# Reading a nanobody interface with a bacterial regulator

The target is a putative DNA-binding transcriptional regulator from Enterobacteriaceae, possibly a single domain of it. The site spans helices and loops that mix hydrophobic and polar side chains.

Target sequence: MGWQTRMLELRDKQLIGTNHYHQIRSTLFMMMEWDAEIRERIGVLNYIQQRTGISRSVIAEVLSALRKREYIQMNKGKLVSVTRLPDDY

Starting nanobody: QVQLVESGGGLVQAGGSLRLSCAASGRTFGVEVAGWFRQAPGKEREFVAVVLINVPDSDYAHSVKGRFTISRDNAKNTVYLQMNSLKPEDTAVYYCAVNDPGSPPLRFAYWGQGTQVTVSS

The two are predicted to dock like this:
């Protein structure tokens, strides 16, 4: 297995990670379209897991990063607002 | 395309308990969220409790937290509201509601006819 195959493997791993971020991003945008009465009362991590099947640890990592960069605001695990979401993680 | 029927309401003295049931039928595949609401005469309908159908997650209005418990039995397509330590201010018609399985944005789209709860002092 040459280094060209290794480069393809790395690209495939990046694509998989990018796919998880895009699923999470899409779900966050969809949640902003909900009635606030639902959005602000449902655990955002739990709902994303329900919707996507992505592991809780991956979801938590992405949400933490987005919150630290102030792309989203959360209160006690609930989604309050999204200012913007980057196209890539 | 989802029909909801509430039951379990009635007259109860303050401090008592009731258990409301909400049975869903029709196109229930894709229901993700269920909630309970209530409306007293002359007042706006207010949120009581919400639960996710497929993942353990629930929340409550402040006024009922610690006294009411929402739960579900997915095999029976039924959502419950256990109401303990009832107060006269809990008197209302109680409605259950679920999302539209065909609509991606979650909103409470299908509603039951309601069940009367009357708490006497």
């Amino acid at each position: 297995m040459g280094w060209q195959t290794r480069m393809l493997e790395l690209r495939d791993k990046q694509l998989i990670g990018t796919n998880h971020y895009h699923q999470i991003r899409s779900t966050l945008f969809m949640m902003m379209e909900w009635d606030a009465e639902i959005r602000e009362r449902i655990g955002v991590l739990n709902y994303i897991q329900q919707r996507t099947g992505i592991s809780r640890s991956v979801i938590a990592e992405v949400l933490s990063a987005l919150r630290k960069r102030e792309y989203i605001q959360m209160n006690k695990g609930k989604l309050v607002s999204v200012t913007r979401l980057p196209d890539d993680y | 395309q989802v029909q909801l029927v509430e039951s379990g309401g009635g007259l109860v003295q303050a401090g008592g308990s009731l258990r409301l049931s909400c049975a869903a039928s029709g196109r229930t595949f894709g229901v993700e969220v269920a909630g309970w609401f209530r409306q007293a005469p002359g007042k706006e309908r207010e949120f009581v409790a919400v639960v996710l159908i497929n993942v353990p997650d629930s929340d409550y209005a402040h006024s009922v937290k610690g006294r009411f418990t929402i739960s579900r039995d997915n095999a029976k397509n039924t959502v419950y509201l256990q109401m303990n330590s009832l107060k006269p201010e809990d008197t209302a018609v109680y409605y259950c509601a679920v999302n539209d399985p065909g609509s991606p944005p979650l909103r409470f789209a299908y509603w039951g006819q309601g069940t009367q709860v009357t708490v006497s002092s």

All structures and binding effects here are computed predictions, not laboratory measurements. Numbering runs sequentially along each chain, without an antibody scheme. Changes are always in the nanobody, and each trial is compared with the parent, the best design so far.

## CDR2 and CDR3 across the site

Problem: V to Q at position 55 replaces a contact with target N46 and Q50. L to R at position 106 replaces one with target W34 and I38. What follows?

Solution: Computed binding holds steady. Q55 also reaches target Q49, while R106 loses the packing but keeps a backbone hydrogen bond to target D35. Gain and loss may cancel.

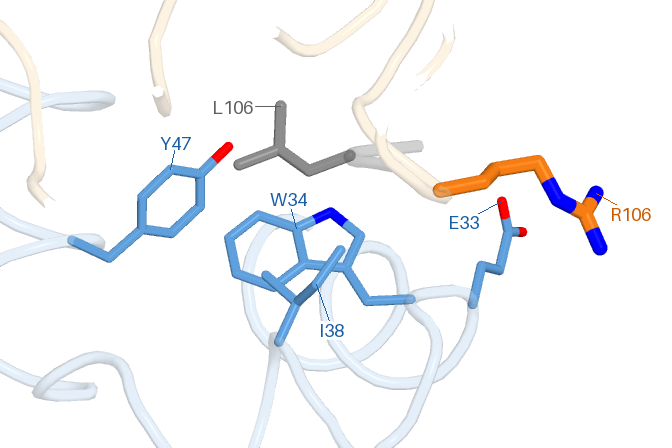
L to R at position 106 (old gray, new orange), with target W34 and I38 in blue. Each close-up shows one of several predicted models, with close polar atoms joined by dashes; some don't hold up in repeat predictions, and the text doesn't count them.

## Around target Y47 and R51

Problem: Binder E32 hydrogen-bonds to target Y47 and forms a salt bridge with R51. Positions 54, 105 and 108 touch target Q50 (faintly), E33 and I38. What of E to L at position 32, N to L at 54, P to S at 105 and F to L at 108?

Solution: The predicted effect is negative. L32 and L54 lie against target Q50, but the pose shifts. Losing the salt bridge and the backbone bond to target D35 may outweigh that packing.

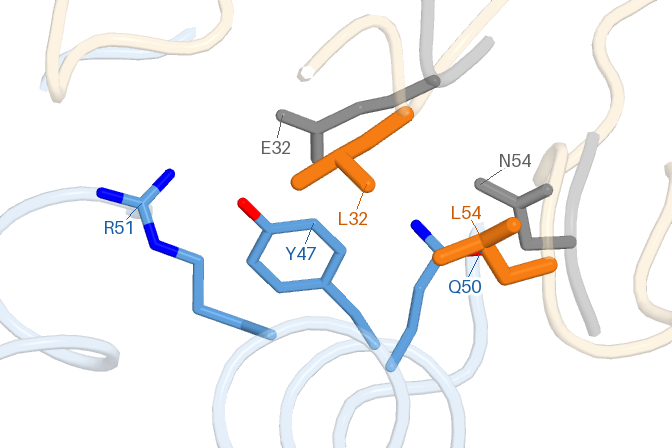
E to L at position 32 and N to L at 54, near target Y47, Q50 and R51.

Problem: Positions 32, 54, 55 and 106 face target R51, Q50, N46 and W34, respectively. How do E to Q at position 32, N to S at 54, V to G at 55 and L to I at 106 fare?

Solution: Computed binding goes down. Q32 still bonds to target Y47 and I106 keeps leucine's contacts, so suspicion falls on the missing charge and valine's lost packing.

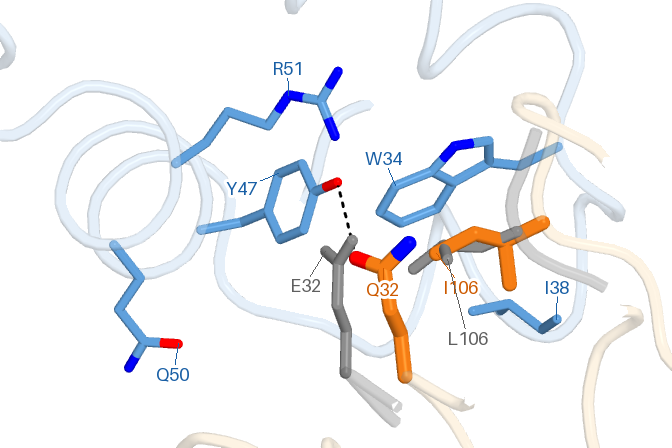
L to I at position 106 and E to Q at 32, with target W34, I38 and Y47.

## The two target arginines

Problem: Binder E32 and D59 pair with target R51 and R41, P104 grazes target M30, and L106 covers target W34 and I38. What about E to T at position 32, D to T at 59, P to K at 104 and L to F at 106?

Solution: Together they lower computed binding. Both salt bridges vanish, and F106 retains only target W34. Any of these losses could contribute.

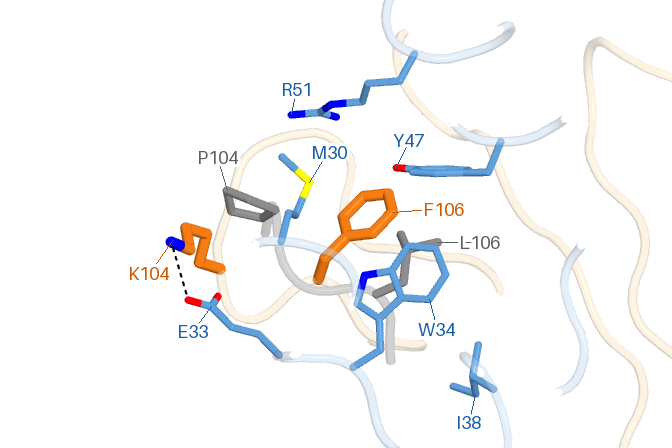
L to F at position 106 and P to K at 104, near target M30, W34 and I38.

Problem: Binder L52 rests on target I42 and Y47, and D59 pairs with target R41. What comes of L to V at position 52 with D to T at 59?

Solution: The predicted effect is neutral. In a shifted pose, V52 keeps target I42 and T59 bonds to the backbone of target R41. A new salt bridge from binder R107 to target D35 may compensate.

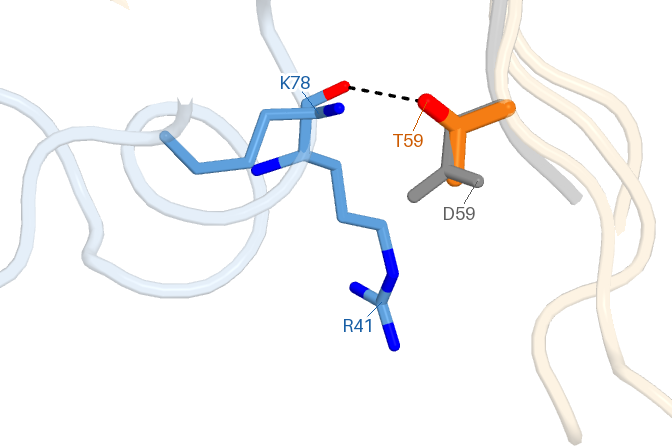
D to T at position 59, beside target R41.

## The hydrophobic patch at target W34, I38 and I42

Problem: Binder L106 and F108 share target I38, and L106 also meets target W34. What do L to I at position 106 and F to Y at 108 do?

Solution: Computed binding goes up, and this design becomes the parent. Both positions keep their contacts, while binder E32, L52 and V55 gain some with target Y47, N46 and Q50. Better seating is plausible, though neither change earns separate credit.

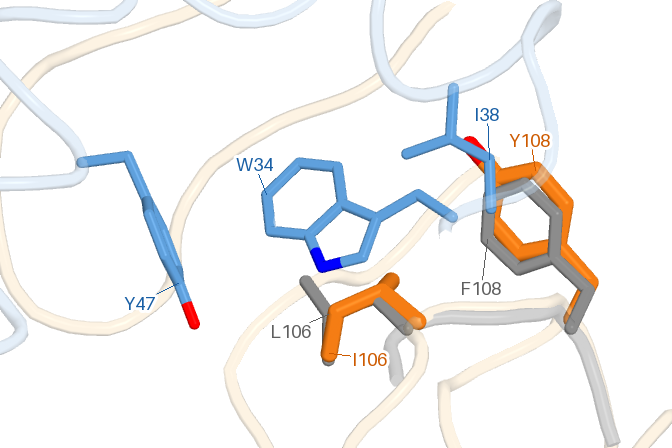
L to I at position 106 and F to Y at 108, with target W34 and I38.

Problem: Binder L52 touches target I42, N46 and Y47, and D57 bonds to target G43 and N46. Positions 105 and 106 cover target E33, W34 and I38. What follows L to F at position 52, D to S at 57, P to S at 105 and I to G at 106?

Solution: The predicted effect is strongly negative. The nanobody shifts, and F52 takes over target W34 and I38. Glycine has no side chain to pack there, which probably loosens CDR3.

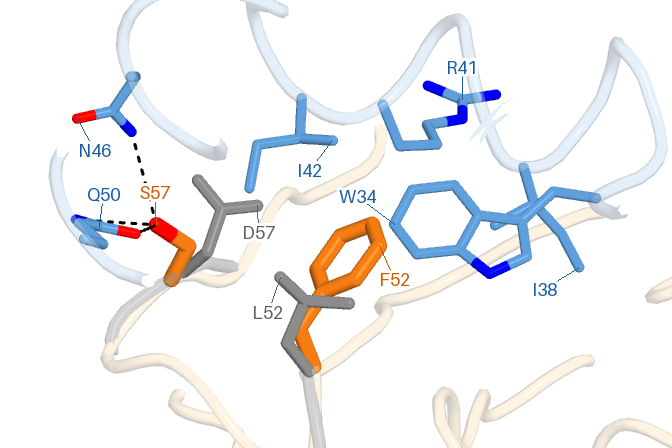
L to F at position 52 and D to S at 57 near target I42 and N46, with the old binder overlaid on the new pose.

Problem: Positions 33, 52, 105 and 106 meet target I38 (faintly), I42, E33 and W34. How about V to T at position 33, L to Y at 52, P to L at 105 and I to L at 106?

Solution: Computed binding drops sharply. The pose moves, and Y52 bonds to the backbone of target G43 while binder D57 loses both hydrogen bonds. An aromatic ring may be too bulky here.

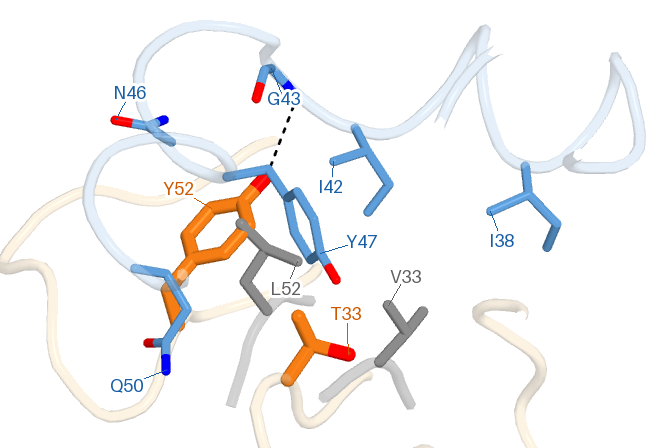
L to Y at position 52 and V to T at 33, with target I38, I42 and G43.

## The helix bearing target Q50

Problem: Binder E32 holds target Y47 and R51, I53 grazes target Q50, and R107 and Y108 touch target D35 and I38. What of E to Y at position 32, I to K at 53, R to Q at 107 and Y to R at 108?

Solution: The predicted effect is heavily negative. No reliable placement emerges, so contacts cannot explain it.

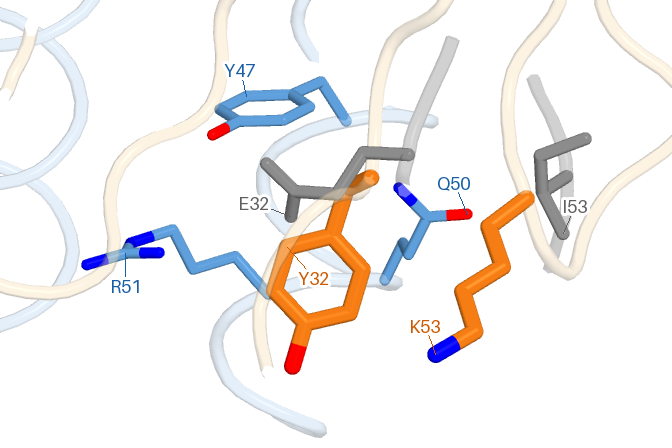
E to Y at position 32 and I to K at 53, with target Y47, Q50 and R51.

Problem: Binder L52 and V55 both lean on target N46, while V33 and P56 skim target I38 and N46. What happens with V to I at position 33, L to K at 52, V to T at 55 and P to R at 56?

Solution: Computed binding goes far down, and the complex is too uncertain to read. Placing lysine's charge against hydrophobic target I42 is one possible cause.

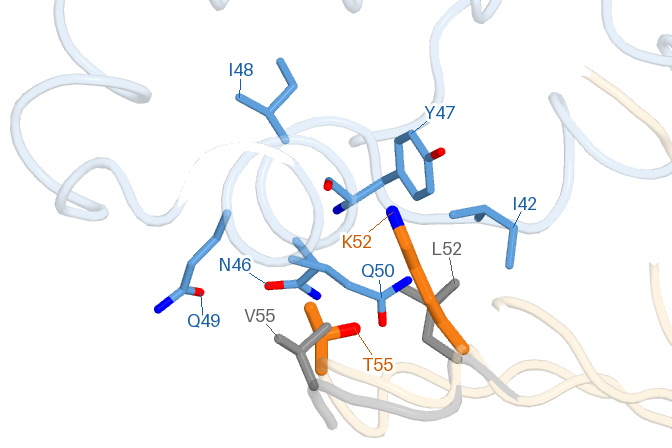
L to K at position 52 and V to T at 55, overlaid on the earlier pose near target I42, N46 and Q50.

Problem: Binder E32 engages target Y47 and R51, N54 target Q50, and P105 target E33, while S58 has no stable partner. What results from E to D at position 32, N to K at 54, S to A at 58 and P to N at 105?

Solution: The predicted effect is positive, and all four changes enter the parent. D32 lacks the salt bridge but hydrogen-bonds to both target Y47 and Q50. K54 keeps asparagine's contacts, and binder P104 now rests on target M30. The shorter acid may suit this polar surface, although no variant isolates it.

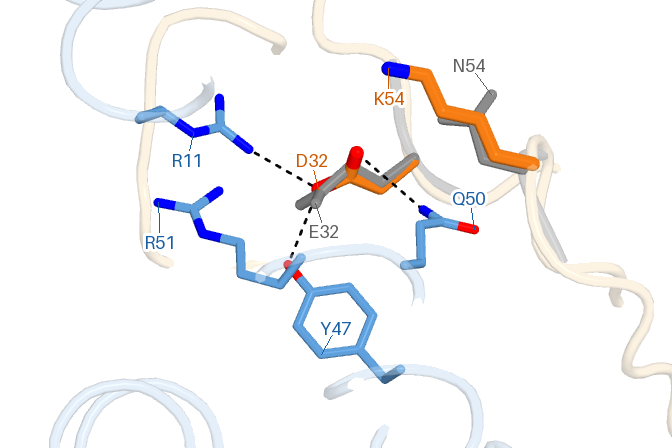
E to D at position 32 and N to K at 54 near target Y47 and Q50, with the old binder overlaid on the new pose.

## The rim of the interface

Problem: Binder I53 only brushes target Q50, and G102 makes no lasting contact. What about I to V at position 53 and G to S at 102?

Solution: Computed binding is essentially unchanged, probably because neither replacement engages the target any further.

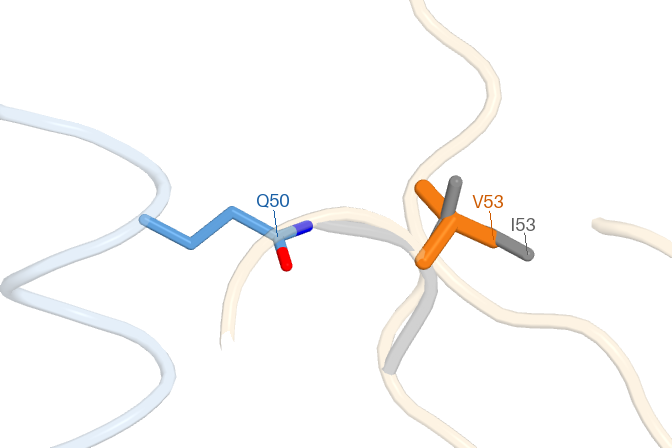
I to V at position 53, beside target Q50.

Problem: Binder V55 covers target N46, Q49 and Q50, I53 brushes that same Q50, P104 meets target M30, and P101 has no partner. How do I to S at position 53, V to S at 55, P to E at 101 and P to V at 104 fare?

Solution: Computed binding falls steeply. S53 and E101 add hydrogen bonds, but the pose shifts and packing fades at positions 55 and 104. Removing two prolines may also slacken CDR3.

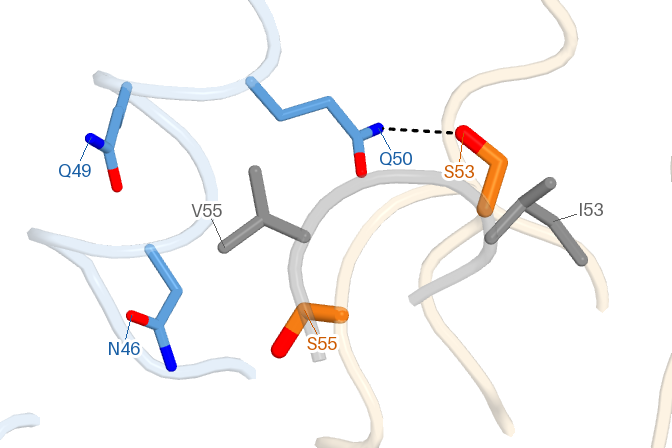
V to S at position 55 and I to S at 53, with target N46, Q49 and Q50.

Problem: Neither binder F29 nor G102 touches the target consistently. What follows F to S at position 29 and G to S at 102?

Solution: The predicted effect is negligible, and the parent stays. Neither serine finds a partner, which likely explains it.

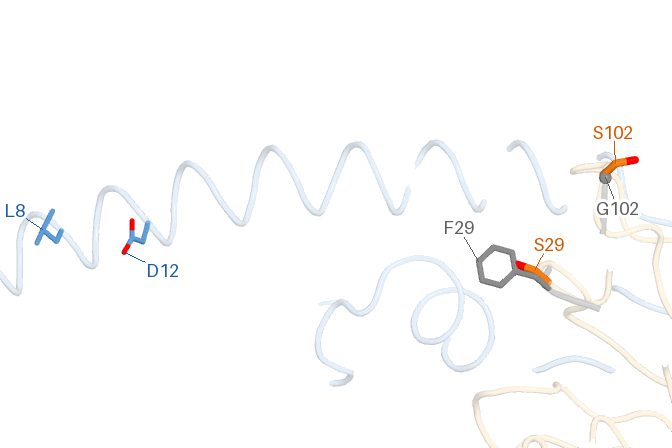
F to S at position 29 and G to S at 102, with target L8 and D12.

## CDR3 beside target D35

Problem: Binder I106 packs against target W34 and I38 and bonds to D35. Positions 54 and 104 meet target Q50 and M30, while 27 has no partner. What of R to W at position 27, K to N at 54, P to I at 104 and I to N at 106?

Solution: A large negative effect is predicted. The pose shifts, and N106 trades target I38 and D35 for M30. A polar amide may anchor poorly here, though arginine is tolerated in the first trial.

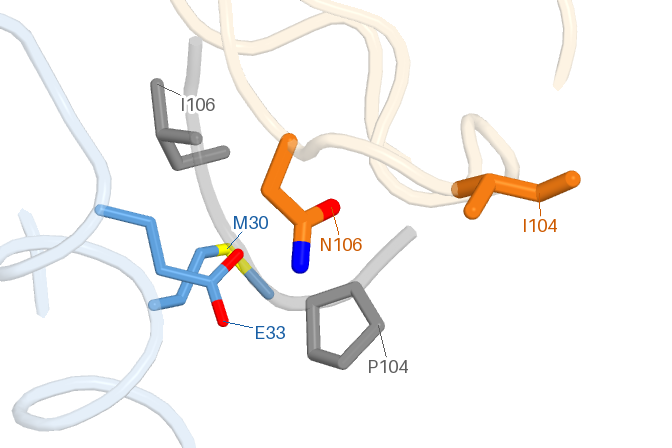
I to N at position 106 and P to I at 104 near target M30 and E33, with the old binder overlaid on the new pose.

Problem: Binder D57 bonds to the backbone of target G43, and I106 to that of target D35. What do D to N at position 57 and I to P at 106 do?

Solution: Computed binding goes down sharply. N57 preserves aspartate's contacts, whereas P106 loses target I38 and D35. Proline has no backbone NH to donate, making it the likelier cause.

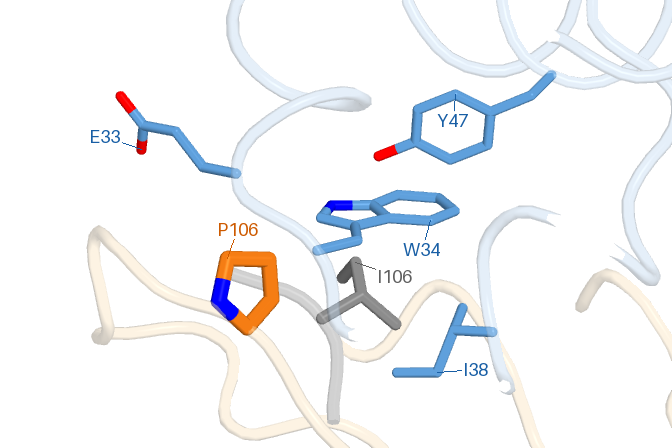
I to P at position 106, with target E33, W34 and I38.

## The whole interface

The best design overall carries E to D at position 32, N to K at 54, S to A at 58, P to N at 105, L to I at 106 and F to Y at 108. Its computed binding exceeds the starting design's, and its interface is predicted with moderate confidence.

Final sequence: QVQLVESGGGLVQAGGSLRLSCAASGRTFGVDVAGWFRQAPGKEREFVAVVLIKVPDADYAHSVKGRFTISRDNAKNTVYLQMNSLKPEDTAVYYCAVNDPGSPNIRYAYWGQGTQVTVSS

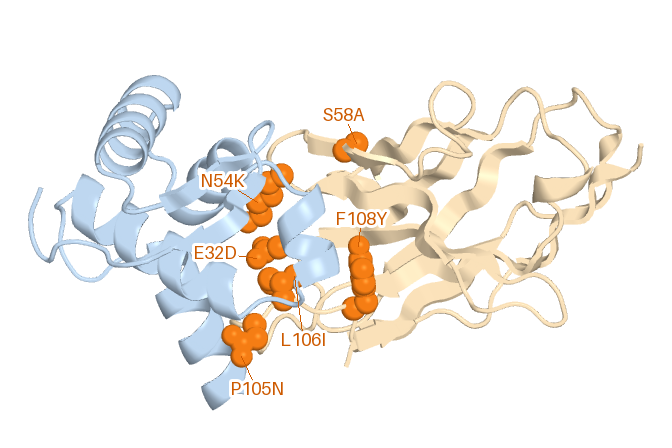
The final complex, with the target pale blue, the binder pale orange and changed side chains as orange spheres.

In CDR3, the predictions favor a branched hydrophobic residue at position 106, covering target W34 and I38 with its backbone bonded to D35, and an aromatic at 108. In CDR2, they favor modest aliphatic side chains at 52 and 55, against target I42 and the Q50 helix. Polar residues at 57 and 59 meet target G43 and R41, and an acid at 32 bonds to target Y47.

The predictions disfavor designs with rings or lysine at 52, no acid at 32, or a broken backbone bond at 106. Because the changes come in groups, each of these preferences remains an inference.